Side-chain substitutions in a minibinder against a DUF6916 domain-containing protein

The target is a DUF6916 domain-containing protein from Candidatus Koribacter versatilis.

Target sequence: MASATHRDQRGQTVTVAIELSKELFKANLRTVFHFSLGEAGKRDLELMEVTLGKTDPRYETFSLMFRGAREEHLEQRTYDVNHDAIGEFPLFITAVERNDAGTFYEAVFNRLLRAEG

Starting binder sequence: QPLIEEFPLEGGATLTYDRRTGVFEFEVGEFTLGVQKVEDPELFLESLRYVRKRSRKFDEEFARGMSDEDIDALIERNADLIAEAIEEVRR

Folding the sequences together gives this model.
Amino acid sequence: MASATHRDQRGQTVTVAIELSKELFKANLRTVFHFSLGEAGKRDLELMEVTLGKTDPRYETFSLMFRGAREEHLEQRTYDVNHDAIGEFPLFITAVERNDAGTFYEAVFNRLLRAEG
Amino acid sequence: QPLIEEFPLEGGATLTYDRRTGVFEFEVGEFTLGVQKVEDPELFLESLRYVRKRSRKFDEEFARGMSDEDIDALIERNADLIAEAIEEVRR
């Protein structure tokens, strides 16, 4: 679940909860996600891929692949992430590859599907 | 209720749950994986296996004194304890 904050036509602050689905991330491929390092600042990672996991009628499994600078290595932990279209949400990432194009990180979701939906 | 809950595992492995984020985190040596929104132990275990294979090059860089096979064995050795922890959190 992510939270997006914006102002309505009366100028009041409104917070909207947004579900972190595979469709949401697919719509934001090749956009930048801002990972907070607290006082150490922020790091911008680009969402490169959304990969579907094993098919299961009860659960949706998918993973996100992010690319950052080749010379940098973000620790394997949960970060507070902000994205212009999605809002703020926590996300655990782990480095899985490094090559000439950058350092790549994966985030994995196991999301409950409705039994009748 | 503590925000961070720790579940004992065997062989130097640790499983934690963060109630603020909804993340289960498995750790042994330098290998660590957190998975978001976990409600099914079988899918969590599949995620561990999947990422361990993808992290192969980084595992050698980060896994202090443990081979890929040792880490794989610890994932399987702890499968029942992990499932119990996930079911306990779901209660």

All structures and outcomes here are computed by a prediction model, not measured, and real binding may differ.

Trial 1. The Val38→Leu variant is compared with the starting design, and its predicted binding is weaker. In a binder loop, Val38 only grazes target Asn110, whereas the longer leucine rests against it. The added contact does not explain the loss, though a larger hydrophobic group may be a poor neighbour for a polar amide. Valine stays.

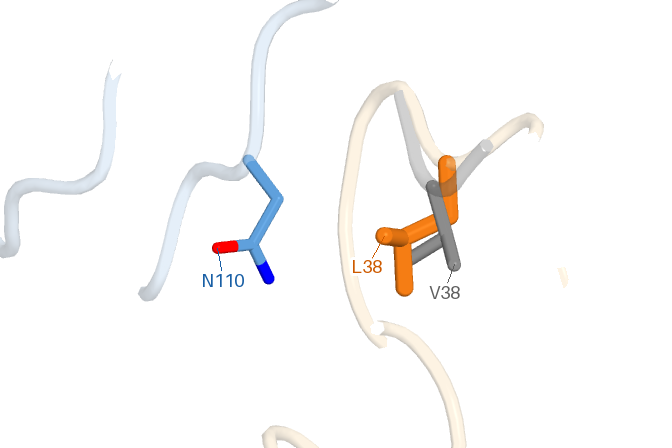
Val38→Leu beside target Asn110, with the old side chain in gray, the new one in orange and target residues in blue, as in all close-ups. Each close-up shows one of several predicted models, with close polar atoms joined by dashes; the description keeps to bonds found in a majority of the models.

Trial 2. For predicted binding, Arg20→Lys/Arg54→His is severely detrimental. Originally, the binder's loop residue Arg20 forms a salt bridge with target Asp80, and Arg54, in the first helix, forms another with target Glu106. The variant cannot be placed on the target with confidence, so its contacts are unknown. Lysine keeps the charge but lacks arginine's broad guanidinium group, and histidine is shorter and mostly neutral. Either could weaken the pairing, and neither is kept.

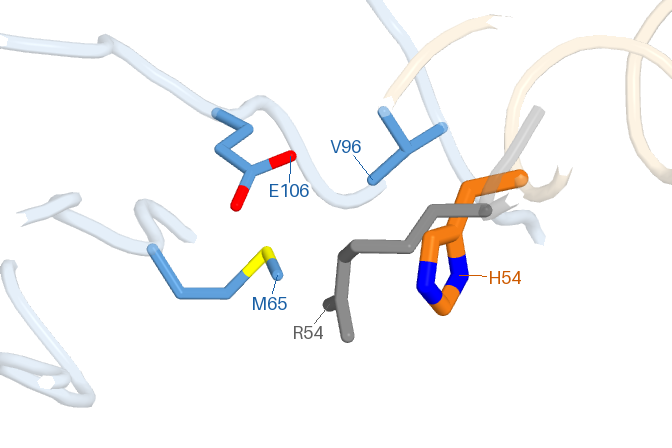
Arg54→His with target Met65, Val96 and Glu106.

Trial 3. Computed against the starting design, Lys37→Gln/Glu39→Ala is positive for binding. Both positions lie in the loop after the binder's fourth strand. Lys37 only brushes target Met1, Asn110 and Arg111, while glutamine settles against Phe109 and Arg111. Ala39 keeps the glutamate's contact with target Leu112 and adds Tyr59. Removing a positive charge near an arginine may help, as may placing a small nonpolar group among hydrophobic side chains, but the effects cannot be separated. Both substitutions are carried forward.

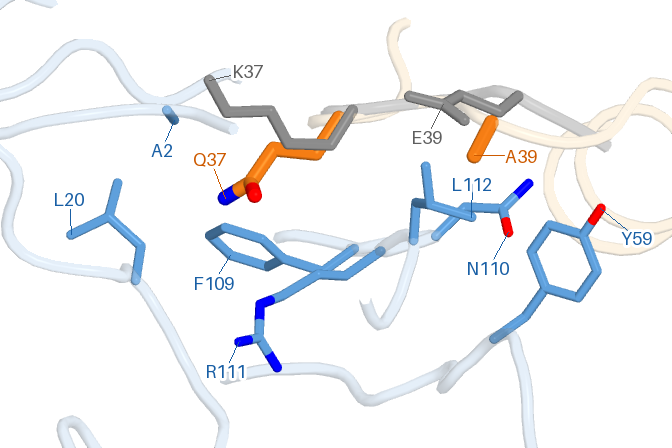
Lys37→Gln/Glu39→Ala with target residues including Tyr59, Phe109, Arg111 and Leu112.

Trial 4. The prediction for Thr32→Arg is a probable gain in affinity over the best design so far. This fourth-strand position keeps its backbone hydrogen bond to target Gln76, and the side chain trades contact with target Phe92 for contact with Gln76. Binder Val23 now meets Phe92, while the hydrogen bonds from binder Glu25 to target Thr78 and from binder Arg56 to target Ala95 disappear. A long polar side chain may suit the Gln76 loop, although this mixed exchange does not clearly explain the gain. Arg32 is adopted.

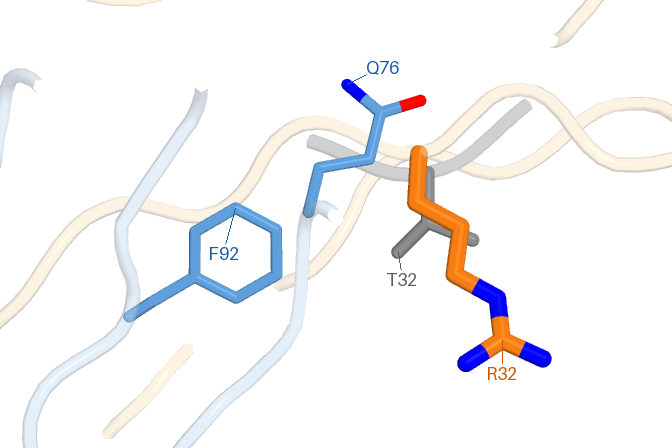
Thr32→Arg with target Gln76 and Phe92.

Trial 5. Versus the best design so far, Glu10→Pro/Gln37→Phe is predicted to bind less well. Position 10, in the binder's first strand, has no lasting target contact with either residue, though proline could disturb the strand. Phe37 lies against target Met1 and Ala2, giving up the glutamine's contacts with Phe109 and Arg111. Its neighbour Gln36 also loses hydrogen bonds to the backbone of target Phe92 and Val108, suggesting that the ring may unsettle this segment. Neither substitution is retained.

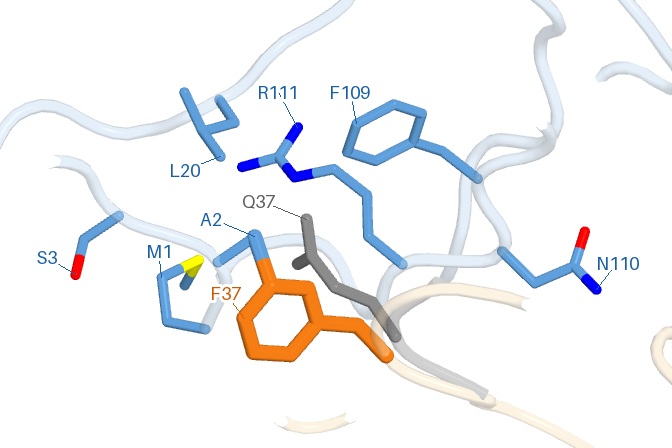
Gln37→Phe with target residues including Met1, Ala2, Phe109 and Arg111.

Trial 6. If Gln36→Ile/Glu46→Tyr/Glu61→Lys is introduced, predicted binding falls sharply. In the fourth strand, Gln36 hydrogen-bonds to the backbone of target Phe92 and Val108, which isoleucine's hydrocarbon side chain cannot do. Ile36 still touches target Leu91 and Phe109, but its main chain pairs only with Asn110, no longer with Val108. In the first helix, Tyr46 forfeits the glutamate's salt bridge to target Lys54, while the loop residue Lys61 gains only a glancing contact with target His73. The lost polar interactions plausibly account for the decline, and the set is discarded.

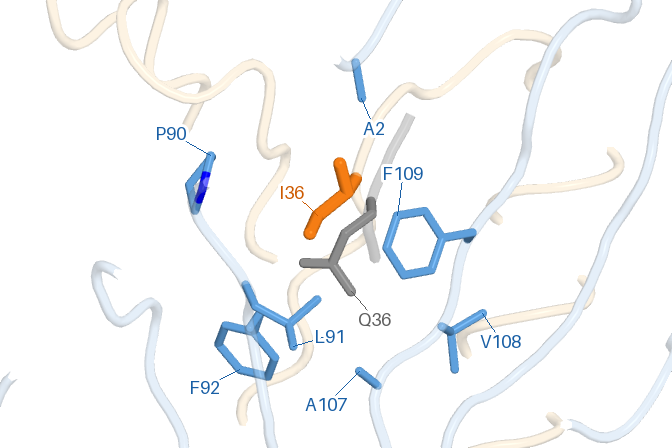
Gln36→Ile with target residues including Leu91, Phe92, Val108 and Phe109.

Trial 7. The Phe31→Tyr/Glu46→Asp/Phe62→Met variant is assessed against the best design so far, and its predicted binding is about equivalent. Position 31, in the fourth strand, still only skims target Gln76. Asp46 preserves the salt bridge to target Lys54, and the loop residue Met62 lies against target His73 as phenylalanine does. Each replacement keeps its predecessor's role, which probably explains the tolerance. None is carried forward.

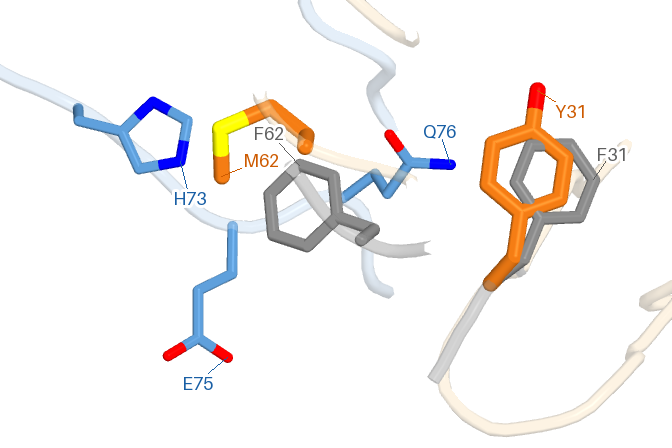
Phe62→Met and Phe31→Tyr with target His73, Glu75 and Gln76.

Trial 8. As far as modelled binding goes, Glu25→Leu/Gly34→Ala/Tyr50→Phe is highly unfavourable. Beforehand, Glu25 in the third strand rests on target Phe92, and Gly34 in the fourth lies just within its reach. Tyr50, in the first helix, hydrogen-bonds to target Glu106 and contacts Val108. No reliable complex emerges for the variant. Phenylalanine lacks the hydroxyl needed for that bond, and a methyl at position 34 might crowd the interface, but the cause is unresolved. All three are dropped.

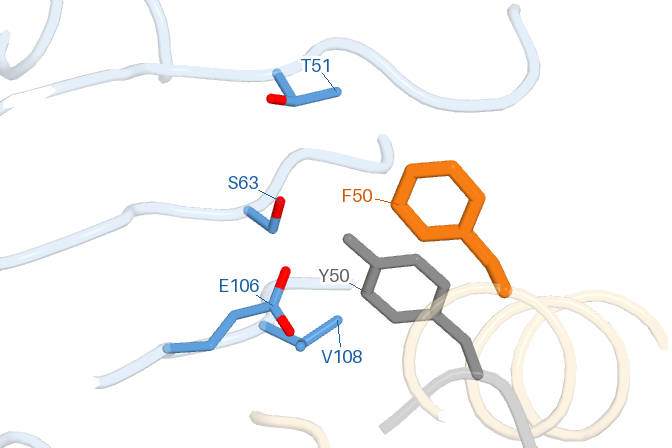
Tyr50→Phe with target Thr51, Ser63, Glu106 and Val108.

Trial 9. For Arg20→Gln/Tyr50→Trp/Arg54→Glu, the computed outcome is strongly negative relative to the best design so far. Neutral Gln20 loses the salt bridge to target Asp80 and finds no stable replacement. Trp50 still hydrogen-bonds to target Glu106 but no longer packs against it or Val108. Glu54 gives up contact with target Val96 and puts a negative charge beside Glu106, turning attraction into likely repulsion. The result fits a preference for positive partners at these target carboxylates, and the variant is set aside.

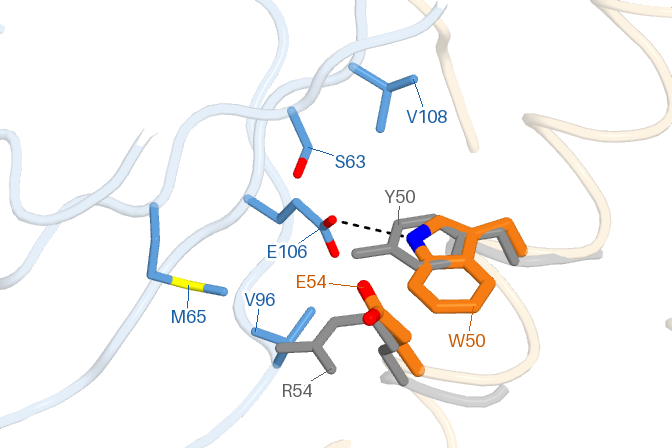
Tyr50→Trp and Arg54→Glu with target residues including Val96, Glu106 and Val108.

Trial 10. The modelling suggests that Thr21→Ala/Gln36→Asn/Val51→Leu probably raises affinity. In its loop, Ala21 keeps contact with target Pro90 and releases Thr78, which now hydrogen-bonds to binder Glu25. Asn36 loses contact with target Leu91, but its shorter amide preserves the hydrogen bonds to the backbone of Phe92 and Val108. In the first helix, Leu51 reaches target Thr94 as well as Val108, perhaps filling space that valine leaves open. Binder Ser55 and Arg56 also gain hydrogen bonds to target Gln76 and Ala95, respectively. The credit belongs to the set, which is carried forward whole.

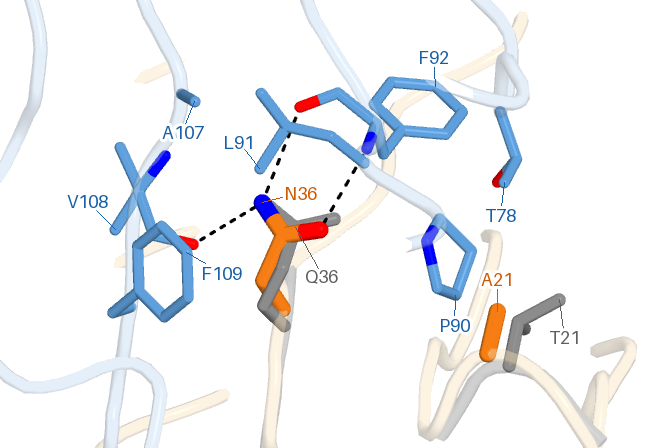
Gln36→Asn and Thr21→Ala with target residues including Thr78, Pro90, Phe92 and Val108.

Trial 11. Compared with the best design so far, Phe31→Leu is expected to bind about equally well. Either side chain makes only marginal contact with target Gln76, so the aromatic ring seems to contribute little. Binder Glu25 loses its hydrogen bond to target Thr78 and Leu51 its contact with target Thr94, without evident cost. Phe31 remains.

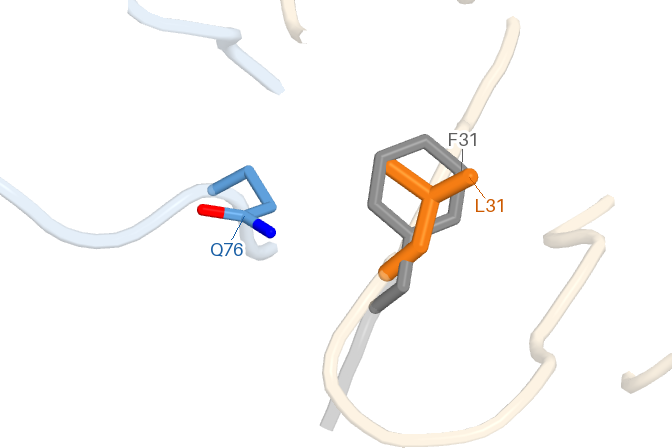
Phe31→Leu beside target Gln76.

Trial 12. With Asp40→Asn/Tyr50→Arg/Phe58→Ala in place, predicted binding goes down. The loop residue Asn40 keeps its contact with target Tyr59 and adds a hydrogen bond to it, while Ala58, in another loop, loses the phenylalanine's contact with target Arg98. Arg50 exchanges tyrosine's hydrogen bond to target Glu106 for a salt bridge, but no longer packs against Glu106 or Val108. Charge pairing may be a poor substitute for a well-seated ring, although this trial alone cannot assign the loss. The set is not kept.

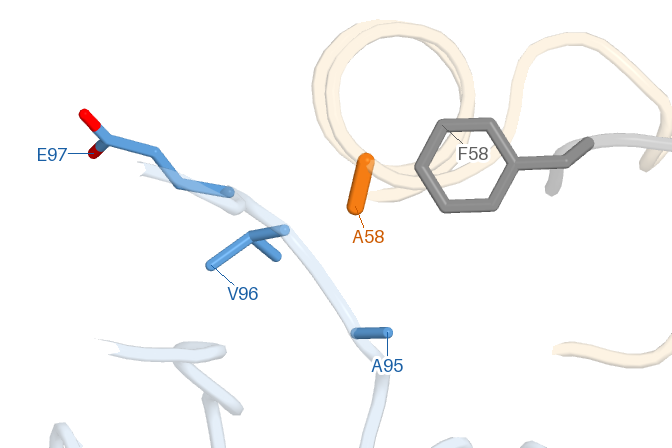
Phe58→Ala with target Ala95, Val96 and Glu97, the old binder overlaid on the new pose.

Trial 13. The Leu51→Met variant is weighed against the best design so far, and its binding is predicted to be poorer. Methionine keeps the contacts with target Thr94 and Val108 and extends to Glu106, while hydrogen bonds from binder Glu25 to target Thr78 and from binder Ser55 to target Gln76 are lost. The flexible chain may seat the helix less well than branched leucine, despite touching more of the target. Leucine stays.

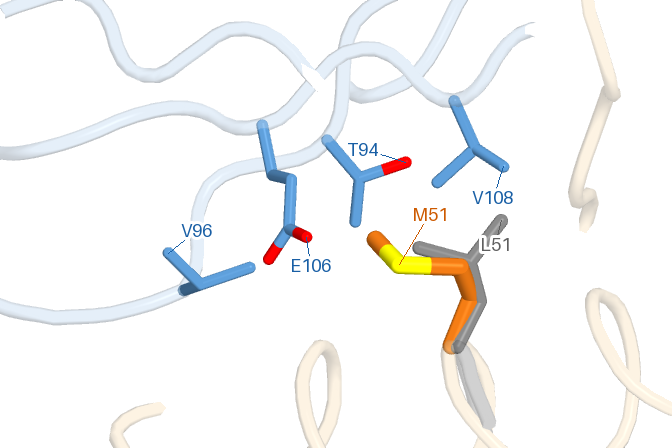
Leu51→Met with target Thr94, Val96, Glu106 and Val108.

Trial 14. In terms of predicted binding, Arg20→His/Leu51→Val is very damaging. His20 rests on target Pro90 and makes no salt bridge to Asp80. Val51, a return to the starting residue, still touches target Thr94 and Val108, while binder Ala39 loses contact with target Tyr59. Position 20 is the likelier cause, since trials 2 and 9 also replace Arg20 and suffer large predicted losses, though none changes it alone. Both substitutions are discarded.

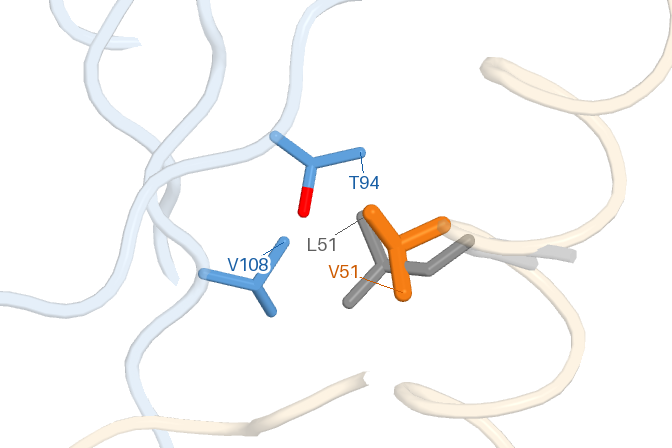
Leu51→Val with target Thr94 and Val108.

Trial 15. Computed against the best design so far, Asp40→Asn/Phe58→Ala is essentially flat for binding. Asn40 lies against target Tyr59 as aspartate does. Ala58 again loses target Arg98, while binder Arg56 gains contact with target Ala95 and Glu97 but approaches the like-charged Arg98. This variant differs from that of trial 12 only in keeping Tyr50, which points to Tyr50→Arg as the source of that earlier loss. The pair is not adopted.

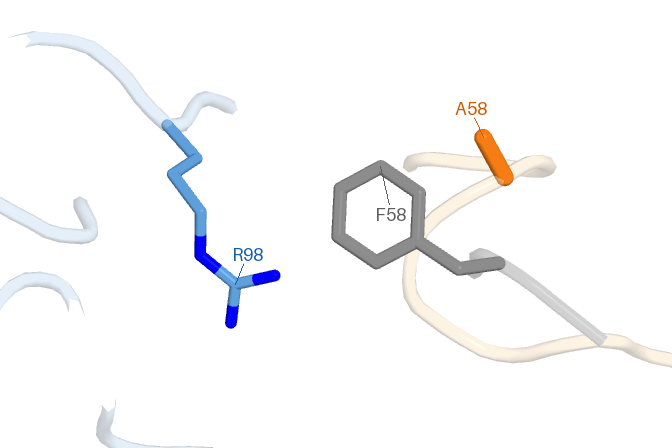
Phe58→Ala beside target Arg98.

Trial 16. The prediction for Phe31→Leu/Asp40→Asn is probably no real difference in affinity. Position 31 remains at the fringe of target Gln76, and position 40 stays against target Tyr59. Binder Arg32 swaps its backbone hydrogen bond to target Gln76 for a packing contact. Read with trial 11, this suggests that the charge at position 40 matters little. Neither substitution is kept.

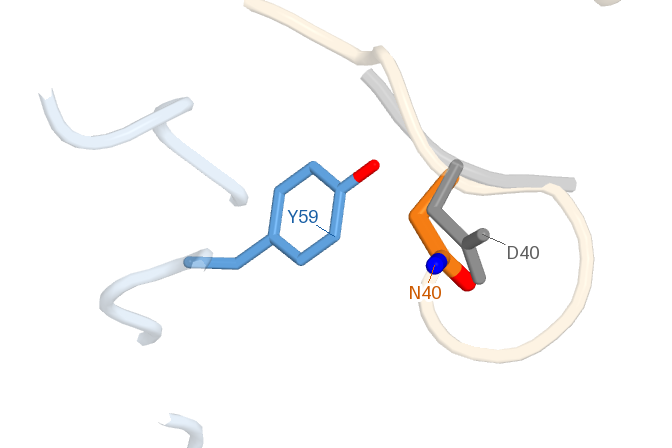
Asp40→Asn beside target Tyr59.

The best design overall is that of trial 10, carrying Thr21→Ala/Thr32→Arg/Gln36→Asn/Lys37→Gln/Glu39→Ala/Val51→Leu. It is predicted to bind far better than the starting design, with a confidently modelled interface.

Final binder sequence: QPLIEEFPLEGGATLTYDRRAGVFEFEVGEFRLGVNQVADPELFLESLRYLRKRSRKFDEEFARGMSDEDIDALIERNADLIAEAIEEVRR

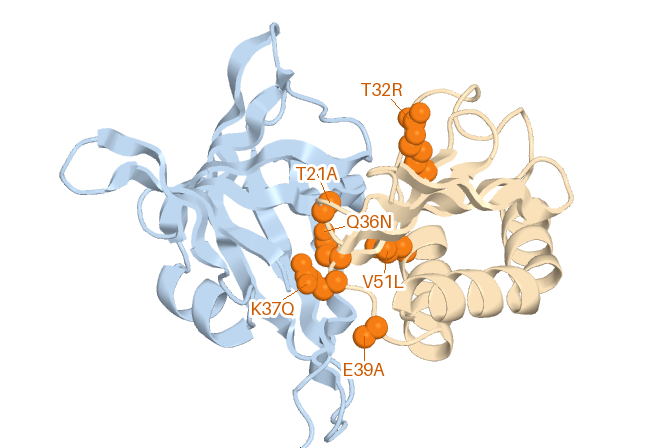
The whole final complex, with the target in pale blue, the binder in pale orange and side chains that differ from the start as orange spheres.

The predictions favour a binder whose main chain pairs with the target strand at Val108 and Asn110, with an amide side chain at position 36 to hydrogen-bond to the backbone of target Phe92 and Val108. Nearby, they favour glutamine at binder position 37 against target Phe109 and Arg111, valine at 38, and alanine at 39 against target Tyr59 and Leu112. In the binder helix, the preferred residues are Tyr50, which offers a hydroxyl to target Glu106 and a ring to Val108, and Leu51, a branched hydrophobe against target Thr94 and Val108. Arginines at binder positions 20 and 54 complement target Asp80 and Glu106, and an acid at 46 complements target Lys54. Arginine at 32 is favoured over threonine, while binder positions 31, 40, 58 and 62 appear tolerant of the replacements tried.

The predictions argue against leucine at 38, methionine at 51 and arginine at 50. On the less direct evidence of combined substitutions, they also disfavour replacing Arg20 or Arg54, placing hydrophobic residues at 36 or 37, and exchanging Tyr50 for another aromatic residue. Extra contact alone does not ensure better predicted binding, and the favoured designs keep their charge pairs and their hydrogen bonds to the target backbone at Phe92, Val108 and Asn110.